Engineer: The target is Moesin/ezrin/radixin homolog 1: MDAELEFAIQSNTTGKQLFDQVVKTIGLREIWYFGLQYTDTKVFNFPIFIEGFPTWLKLNKKVLSQDVKKDSTLMFKFRAKFYPEDVGEEIIQDVTLRLFYLQVKDAILSDEVYCSPETSVLLASFAMQAKYGDYQPETHKPGCLTADRLLPQRVAGQFKMSSDDWEKRIMTWWADHRGTSREQAMLEYLKLAQDLEMYGVNVSAPFL

The starting minibinder is: DIEEELEEVRERLDRGEIEVEVRLERRDGEPVIVIDLNYFDENGRQFAVVEYIYDSRGRLRAENVYIRR

Modelled complex:
């Protein structure tokens, strides 16, 4: 009886319904940067592995009419699809800032976005300011950041420098950030990152 | 002190980085939309989830908070 009606309701759910619920839940107003992303399977019989590709859910269509896996949990990541040309001028809300910061930082630290060694050290210094606040020489001694994920593995592996040497360089820049708020440190991180070549993402203005 | 502990949790969540996921599920025979706010520390480790569960009419049915130690 009710199972068929319940199935019809699920089968009619649109990408927009999911998107609008997320926007409402997190109080996001700067919505034009974001979408819902899933992994689909486009290659059958690929020689060694079948890997899905990141795909953006079409908001104006039913979820089940798209290339989602229907025999598993229908899960979508709320992610930035477009990046502003000037994060300092265009990002207003803290929730928007936090979403961009996490996504960009993860892309850099996972080597999805290329970053030179000097830029990666400067980025790490802003991440330290955002996480811990001002550098404190009495507390933040060499070795205290061993548990922190600071640099892309490509950078750490390319240079024959000890982890202590990297930490010293990071701490030098970190000390220069004294008095910078958490939000401003996140913005400075993003300002530096927005000039990097972003893998799979095009920079666009909201007016385009 | 309960108030001090709650403030510490708020500070951790305010400092954490957020990844947002949405799921379309059936729970107890009802279609629901589940929204997870996943919080990560600087090491990329998830330390909390705030989960919102909505019914098919968009009404909030549950808000669950999971903190990892």
């Amino acid at each position: 009886m009710d199972a068929e009606l319940e199935f019809a309701i699920q089968s009619n759910t649109t990408g927009k319904q999911l998107f609008d619920q997320v926007v409402k839940t997190i109080g996001l107003r700067e919505i034009w940067y974001f979408g819902l992303q899933y992994t689909d399977t486009k290659v059958f019989n690929f020689p060694i592995f079948i890997e899905g590709f990141p795909t953006w859910l079409k908001l104006n269509k039913k979820v089940l009419s798209q290339d989602v896996k229907k025999d598993s949990t229908l899960m979508f990541k709320f992610r930035a699809k477009f990046y502003p040309e000037d994060v300092g001028e265009e990002i207003i809300q803290d929730v928007t800032l936090r979403l961009f910061y996490l996504q960009v930082k993860d892309a850099i630290l996972s080597d999805e976005v290329y970053c030179s060694p000097e830029t990666s050290v400067l980025l790490a210094s802003f991440a330290m300011q955002a996480k811990y606040g001002d550098y404190q020489p009495e507390t933040h001694k060499p070795g205290c950041l061993t548990a922190d994920r600071l640099l892309p593995q490509r950078v750490a592996g390319q240079f024959k420098m000890s982890s202590d040497d990297w930490e010293k360089r990071i701490m030098t820049w970190w000390a220069d950030h004294r008095g910078t708020s958490r939000e401003q440190a996140m913005l400075e991180y993003l300002k530096l990152a927005q000039d990097l070549e972003m893998y799979g993402v095009n920079v666009s203005a909201p007016f385009l | 002190d309960i108030e001090e502990e709650l403030e510490e949790v708020r500070e951790r969540l305010d400092r954490g980085e957020i990844e947002v996921e949405v799921r379309l599920e059936r729970r107890d025979g009802e279609p629901v939309i589940v929204i997870d706010l996943n919080y990560f520390d600087e090491n990329g480790r998830q330390f909390a989830v705030v989960e919102y569960i909505y019914d098919s009419r968009g009404r909030l049915r549950a808000e669950n908070v999971y903190i990892r130690r």

Analyst: Every structure and binding effect here is a computed prediction, not a measurement.

Engineer: What does I18A+E21K+L24M do to the binder's affinity?

Analyst: Lowers it sharply, by prediction. In the baseline, binder Ile18 rests against target Arg98 and Leu99, Glu21 against Met75 and Lys77, and Leu24 against Thr13 and Leu74. The variant has no reliable placement, and no single substitution can be blamed.

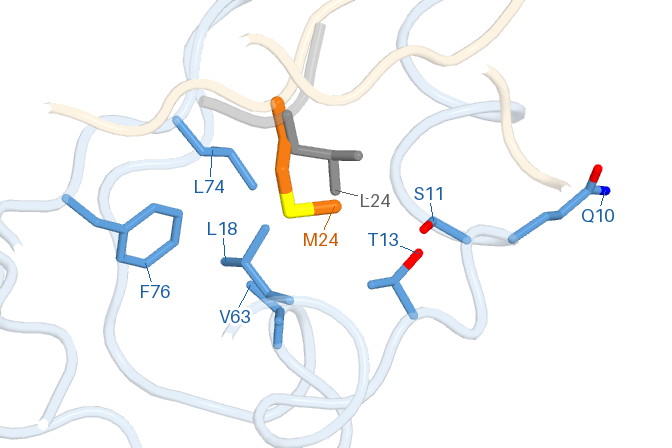
L24M near target Thr13, Val63 and Leu74, with the old side chain gray, the new orange and target residues blue. Each close-up shows one of several predicted models, with close polar atoms joined by dashes; only those that persist from model to model count as bonds in the text.

Engineer: Tell me what I33V does to affinity.

Analyst: Lowers it in the model. Both side chains reach target Leu18 from the binder's second strand, but binder Glu21 and Val22 lose packing against target Met75 and Phe76. Removing a methyl group may shift the neighbouring fit.

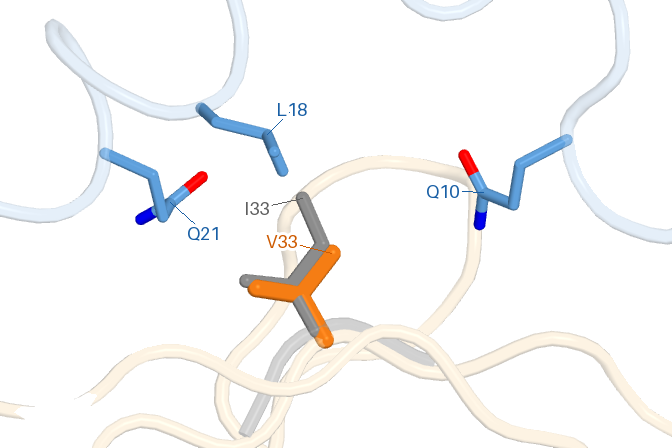
I33V beside target Gln10, Leu18 and Gln21.

Engineer: Is E25D worse at binding than the baseline?

Analyst: No, they're predicted to be comparable, and the baseline stays. Binder Glu25 only grazes target Gln10 and Thr73, and aspartate still brushes Gln10, so shortening it probably sacrifices little.

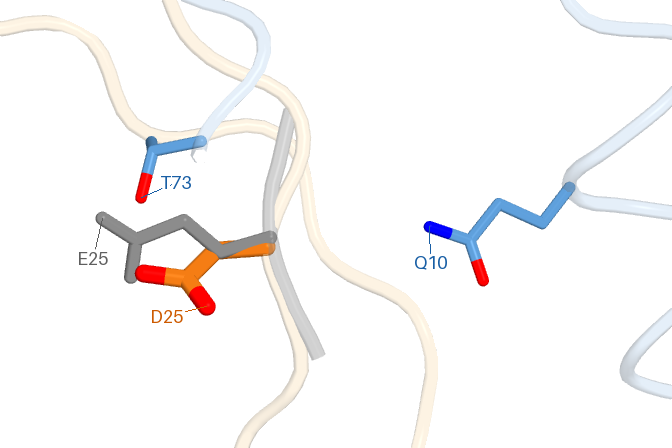
E25D beside target Gln10 and Thr73.

Engineer: E21F+V22R+Y54T: keep or toss?

Analyst: Toss; predicted binding worsens greatly, with no dependable complex. Besides changing binder Glu21, this removes Tyr54, which hydrogen-bonds to target Thr25, and Val22, which nestles among target Leu18, Val22, Leu36 and Phe76. Charge in that hydrophobic patch is a suspect, though this step doesn't isolate it.

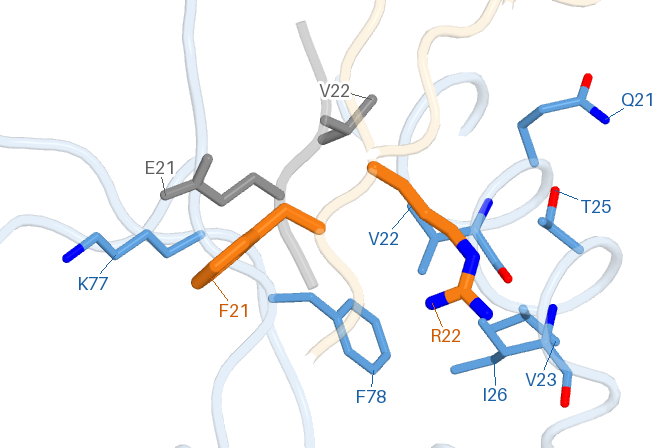
V22R and E21F laid onto the earlier pose, near target Val22, Lys77 and Phe78.

Engineer: What does E19R+L24F+Y54A do to affinity?

Analyst: Lowers it steeply in the prediction, leaving the binding mode uncertain. Binder Glu19 forms a salt bridge with target Lys77, which arginine could repel. Phenylalanine might crowd target Thr13 and Leu74, and alanine lacks the hydroxyl that bonds to target Thr25. Any could contribute.

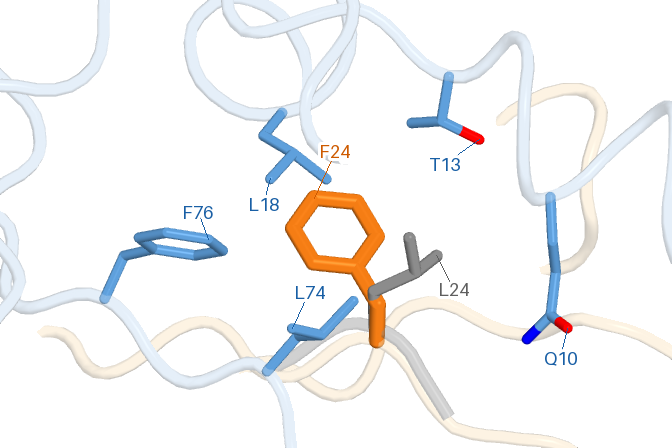
L24F laid onto the earlier pose, near target Thr13, Leu74 and Phe76.

Engineer: Tell me what V22R does alone.

Analyst: Lowers predicted affinity drastically, with no trustworthy placement. Binder Val22 pairs its backbone with target Phe76 while its side chain fills the hydrophobic patch. A long, charged arginine probably cannot fit there without disrupting the strand pairing.

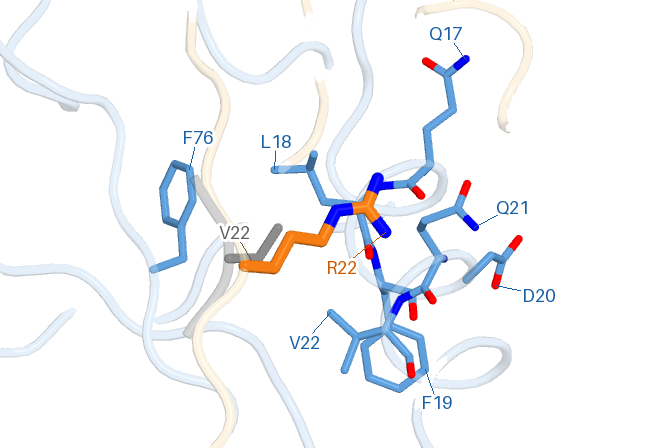
V22R laid onto the earlier pose, near target Leu18, Val22 and Phe76.

Engineer: Is D14N+V22E+E42I worse than the baseline?

Analyst: Yes, predicted binding is far worse, and the variant can't be placed reliably. In the baseline, binder Asp14's backbone bonds to target Arg98 and Arg182, and binder Glu42 touches target Lys131. The hydrophobic patch plausibly rejects either charge at position 22, although the accompanying substitutions cloud that inference.

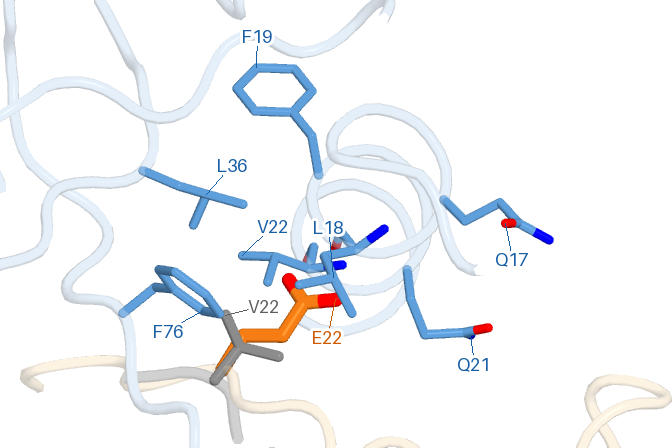
V22E laid onto the earlier pose, near target Leu18, Val22, Leu36 and Phe76.

Engineer: D14A+L37E+F40Y: keep or toss?

Analyst: Toss; modelled binding falls a long way, without a convincing complex. Binder Asp14 bonds through its backbone, which alanine retains, and Phe40 only skims target Leu102. Binder Leu37 lies against target Ile26, so charge beside that nonpolar residue is a possible, unproven cause.

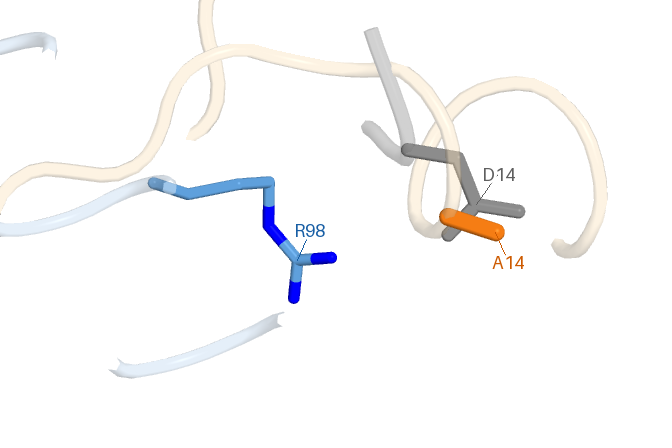
D14A beside target Arg98.

Engineer: What does I18L do to affinity?

Analyst: Raises it greatly, by prediction, making this the baseline. Binder Leu18 still leans on target Arg98 but gives up Leu99. Binder Glu11 and Glu42 gain salt bridges to target Arg182 and Lys131, and binder Arg15 also meets Lys131, while packing against target Leu102 and Ile26 is lost. Moving the side chain's branch point may let the binder's helix and loop settle more favorably.

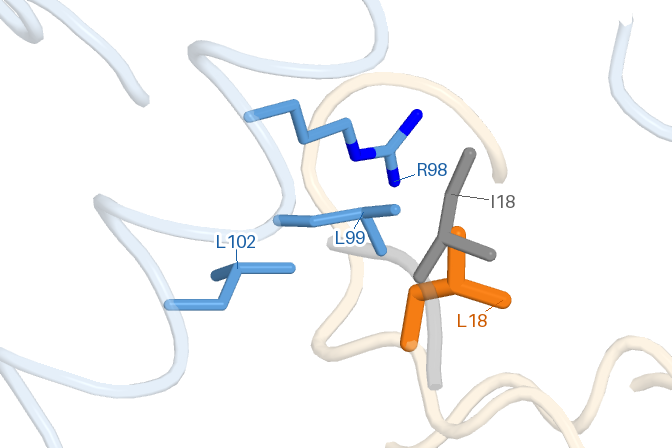
I18L beside target Arg98, Leu99 and Leu102.

Engineer: Tell me what E42R does to affinity.

Analyst: Leaves it essentially unchanged in the model, so Glu42 stays. This binder loop residue trades a salt bridge with target Lys131 for one with Asp148, adding hydrogen bonds to target Tyr132 and the Cys144 backbone. With both charges nearby, the site seems to accommodate either.

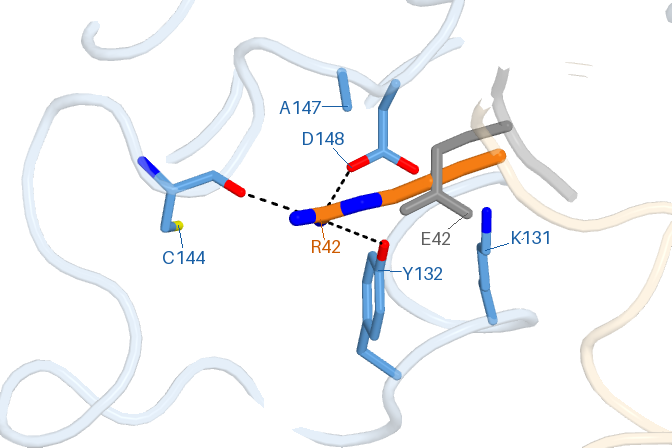
E42R among target Lys131, Tyr132, Cys144, Ala147 and Asp148.

Engineer: Is E17Y worse at binding than the baseline?

Analyst: Yes, far worse, as predicted. Binder Glu17 now pairs with target Lys105, whereas tyrosine merely brushes Leu102. Binder Glu11 also loses its bridge to target Arg182, and binder Leu13 and Gly16 lose their backbone bonds to target Arg98. The charge pair may hold this whole region in position.

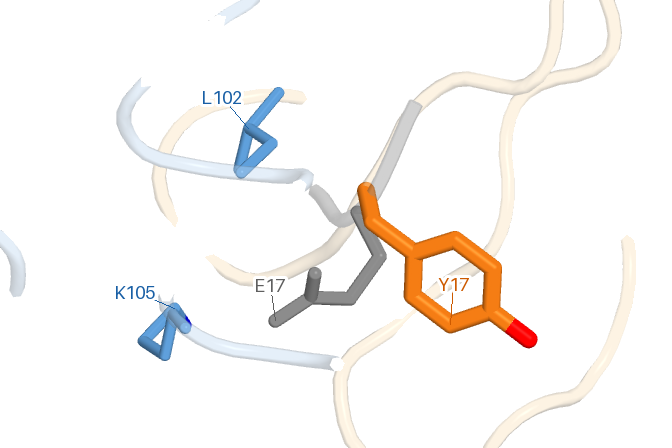
E17Y beside target Leu102 and Lys105.

Engineer: D14I: keep or toss, binding-wise?

Analyst: Either. Predicted binding is about equal, and Asp14 remains. Isoleucine gives up the salt bridge to target Arg182 but lies against that residue, and its backbone bonds to target Arg98. Those contacts may compensate for the missing charge.

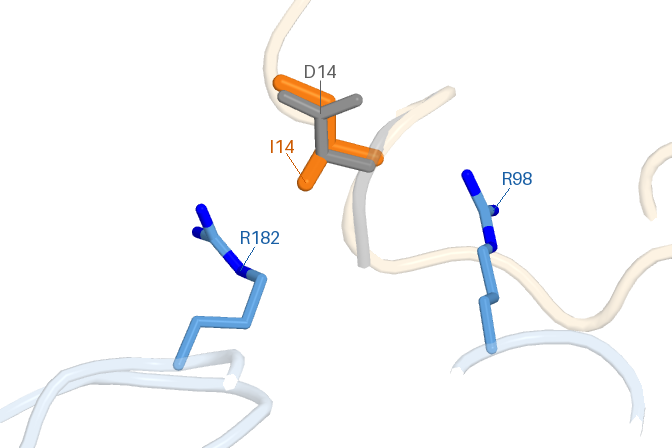
D14I beside target Arg98 and Arg182.

Engineer: What does E21W+R26L+I35V do to affinity?

Analyst: Raises it in the prediction, so all three join I18L in the baseline. Binder Trp21 keeps glutamate's partners, target Met75 and Lys77, perhaps covering their aliphatic portions better. Binder position 26 exchanges target Glu6 and Gln10 for a hydrophobic contact with Phe7. Binder Val35 still meets target Gln21, Val22 and Thr25. Added nonpolar contact may explain the gain, but the credit can't be divided.

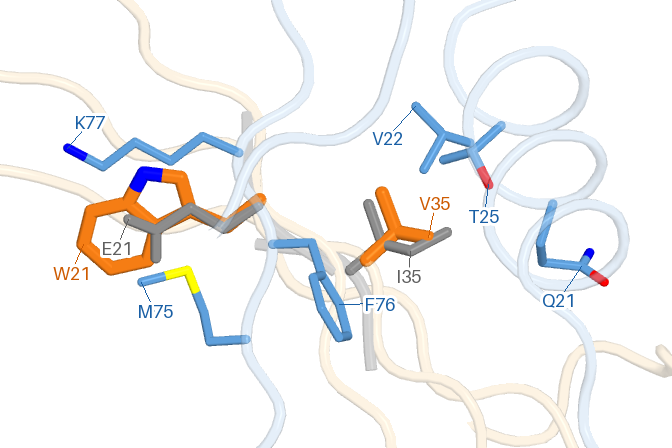
I35V and E21W near target Gln21, Val22, Thr25, Met75 and Lys77.

Engineer: Tell me what V20I does to affinity.

Analyst: Leaves it about level in the model, so Val20 stays. Isoleucine preserves the backbone bond and packing with target Phe78 and also reaches Ile26 and Leu99. Binder Leu24 loses touch with target Phe7, however, possibly cancelling any benefit.

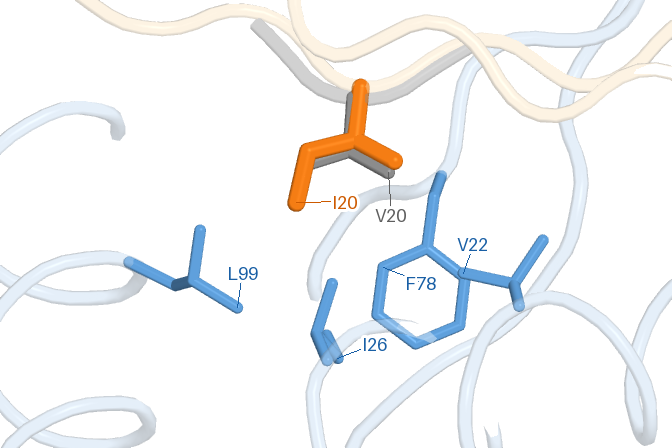
V20I among target Val22, Ile26, Phe78 and Leu99.

Engineer: Is E11V+L18E+L24M worse than the baseline?

Analyst: Yes, expected binding is much worse, with no credible placement. Valine cannot reproduce binder Glu11's bridge to target Arg182, and glutamate replaces the leucine resting on target Arg98. Flexible methionine may fit target Phe7, Thr13, Val63 and Leu74 less well than binder Leu24 does. Their separate effects are unknown.

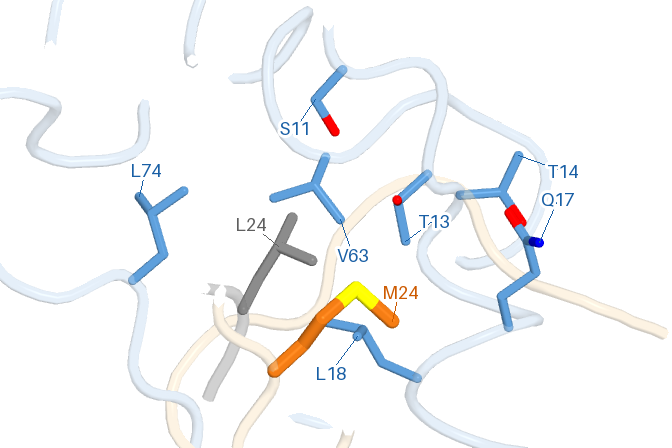
L24M laid onto the earlier pose, near target Thr13, Val63 and Leu74.

Engineer: D14N+R15Q+Y52L: keep or toss?

Analyst: Toss; computed binding worsens greatly. Binder Asn14 keeps the backbone bond to target Arg98 but loses the Arg182 bridge. Binder Gln15 leaves target Lys131 and only grazes Arg182, while binder Leu52 still touches target Thr25. D14I loses the same bridge harmlessly, so that loss alone seems insufficient, and the contacts don't fully explain the drop.

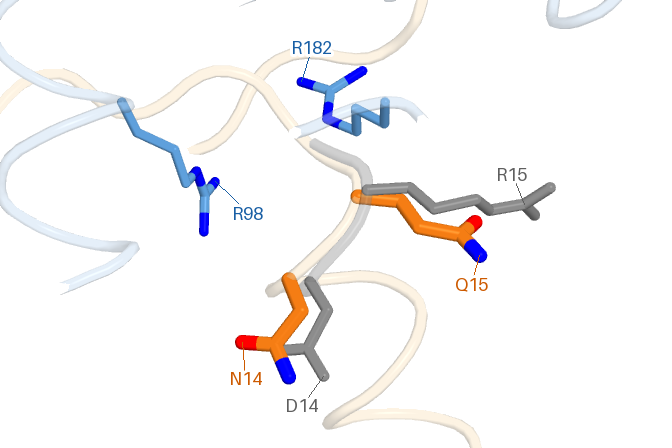
R15Q and D14N near target Arg98 and Arg182, with the old binder laid onto the new pose.

Engineer: Which design comes out best overall?

Analyst: The one carrying I18L+E21W+R26L+I35V, predicted to bind far better than the start, with a confidently modelled interface: DIEEELEEVRERLDRGELEVWVRLELRDGEPVIVVDLNYFDENGRQFAVVEYIYDSRGRLRAENVYIRR

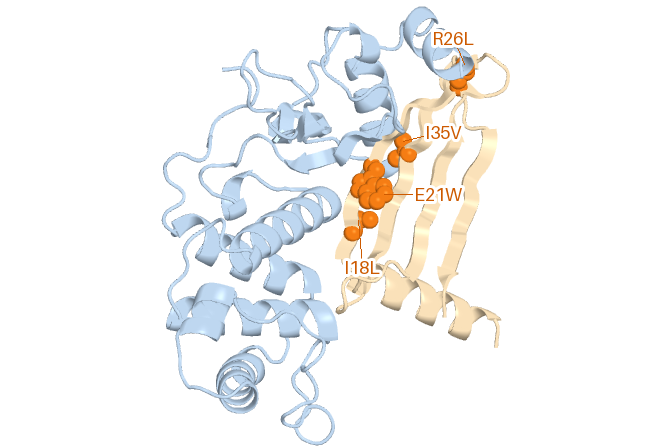
The final complex, with the target pale blue, the binder pale orange and side chains differing from the start as orange spheres.

Engineer: What does this target want from a binder?

Analyst: The predictions favor a strand whose positions 20, 22 and 24 pair backbone to backbone with target Phe78, Phe76 and Leu74. Their side chains are best left nonpolar: valine or isoleucine at 20, compact valine at 22 and leucine at 24. Binder Trp21, Leu26 and Val35 help as a group, isoleucine beats valine at 33, and Tyr52 and Tyr54 cover target Thr25.

Around target Arg98, they favor leucine over isoleucine at binder position 18, plus backbone hydrogen bonds from the helix end and adjoining loop. Binder Glu17 and Glu11 complement target Lys105 and Arg182, with the clearer evidence for Glu17. There is latitude elsewhere: binder position 14 accepts isoleucine, 25 aspartate and 42 either charge.

They argue most directly against arginine at 22 and tyrosine at 17. Glutamate at 18, 22 or 37, methionine or phenylalanine at 24, and D14N+R15Q+Y52L also look risky, though that evidence comes only from combined substitutions.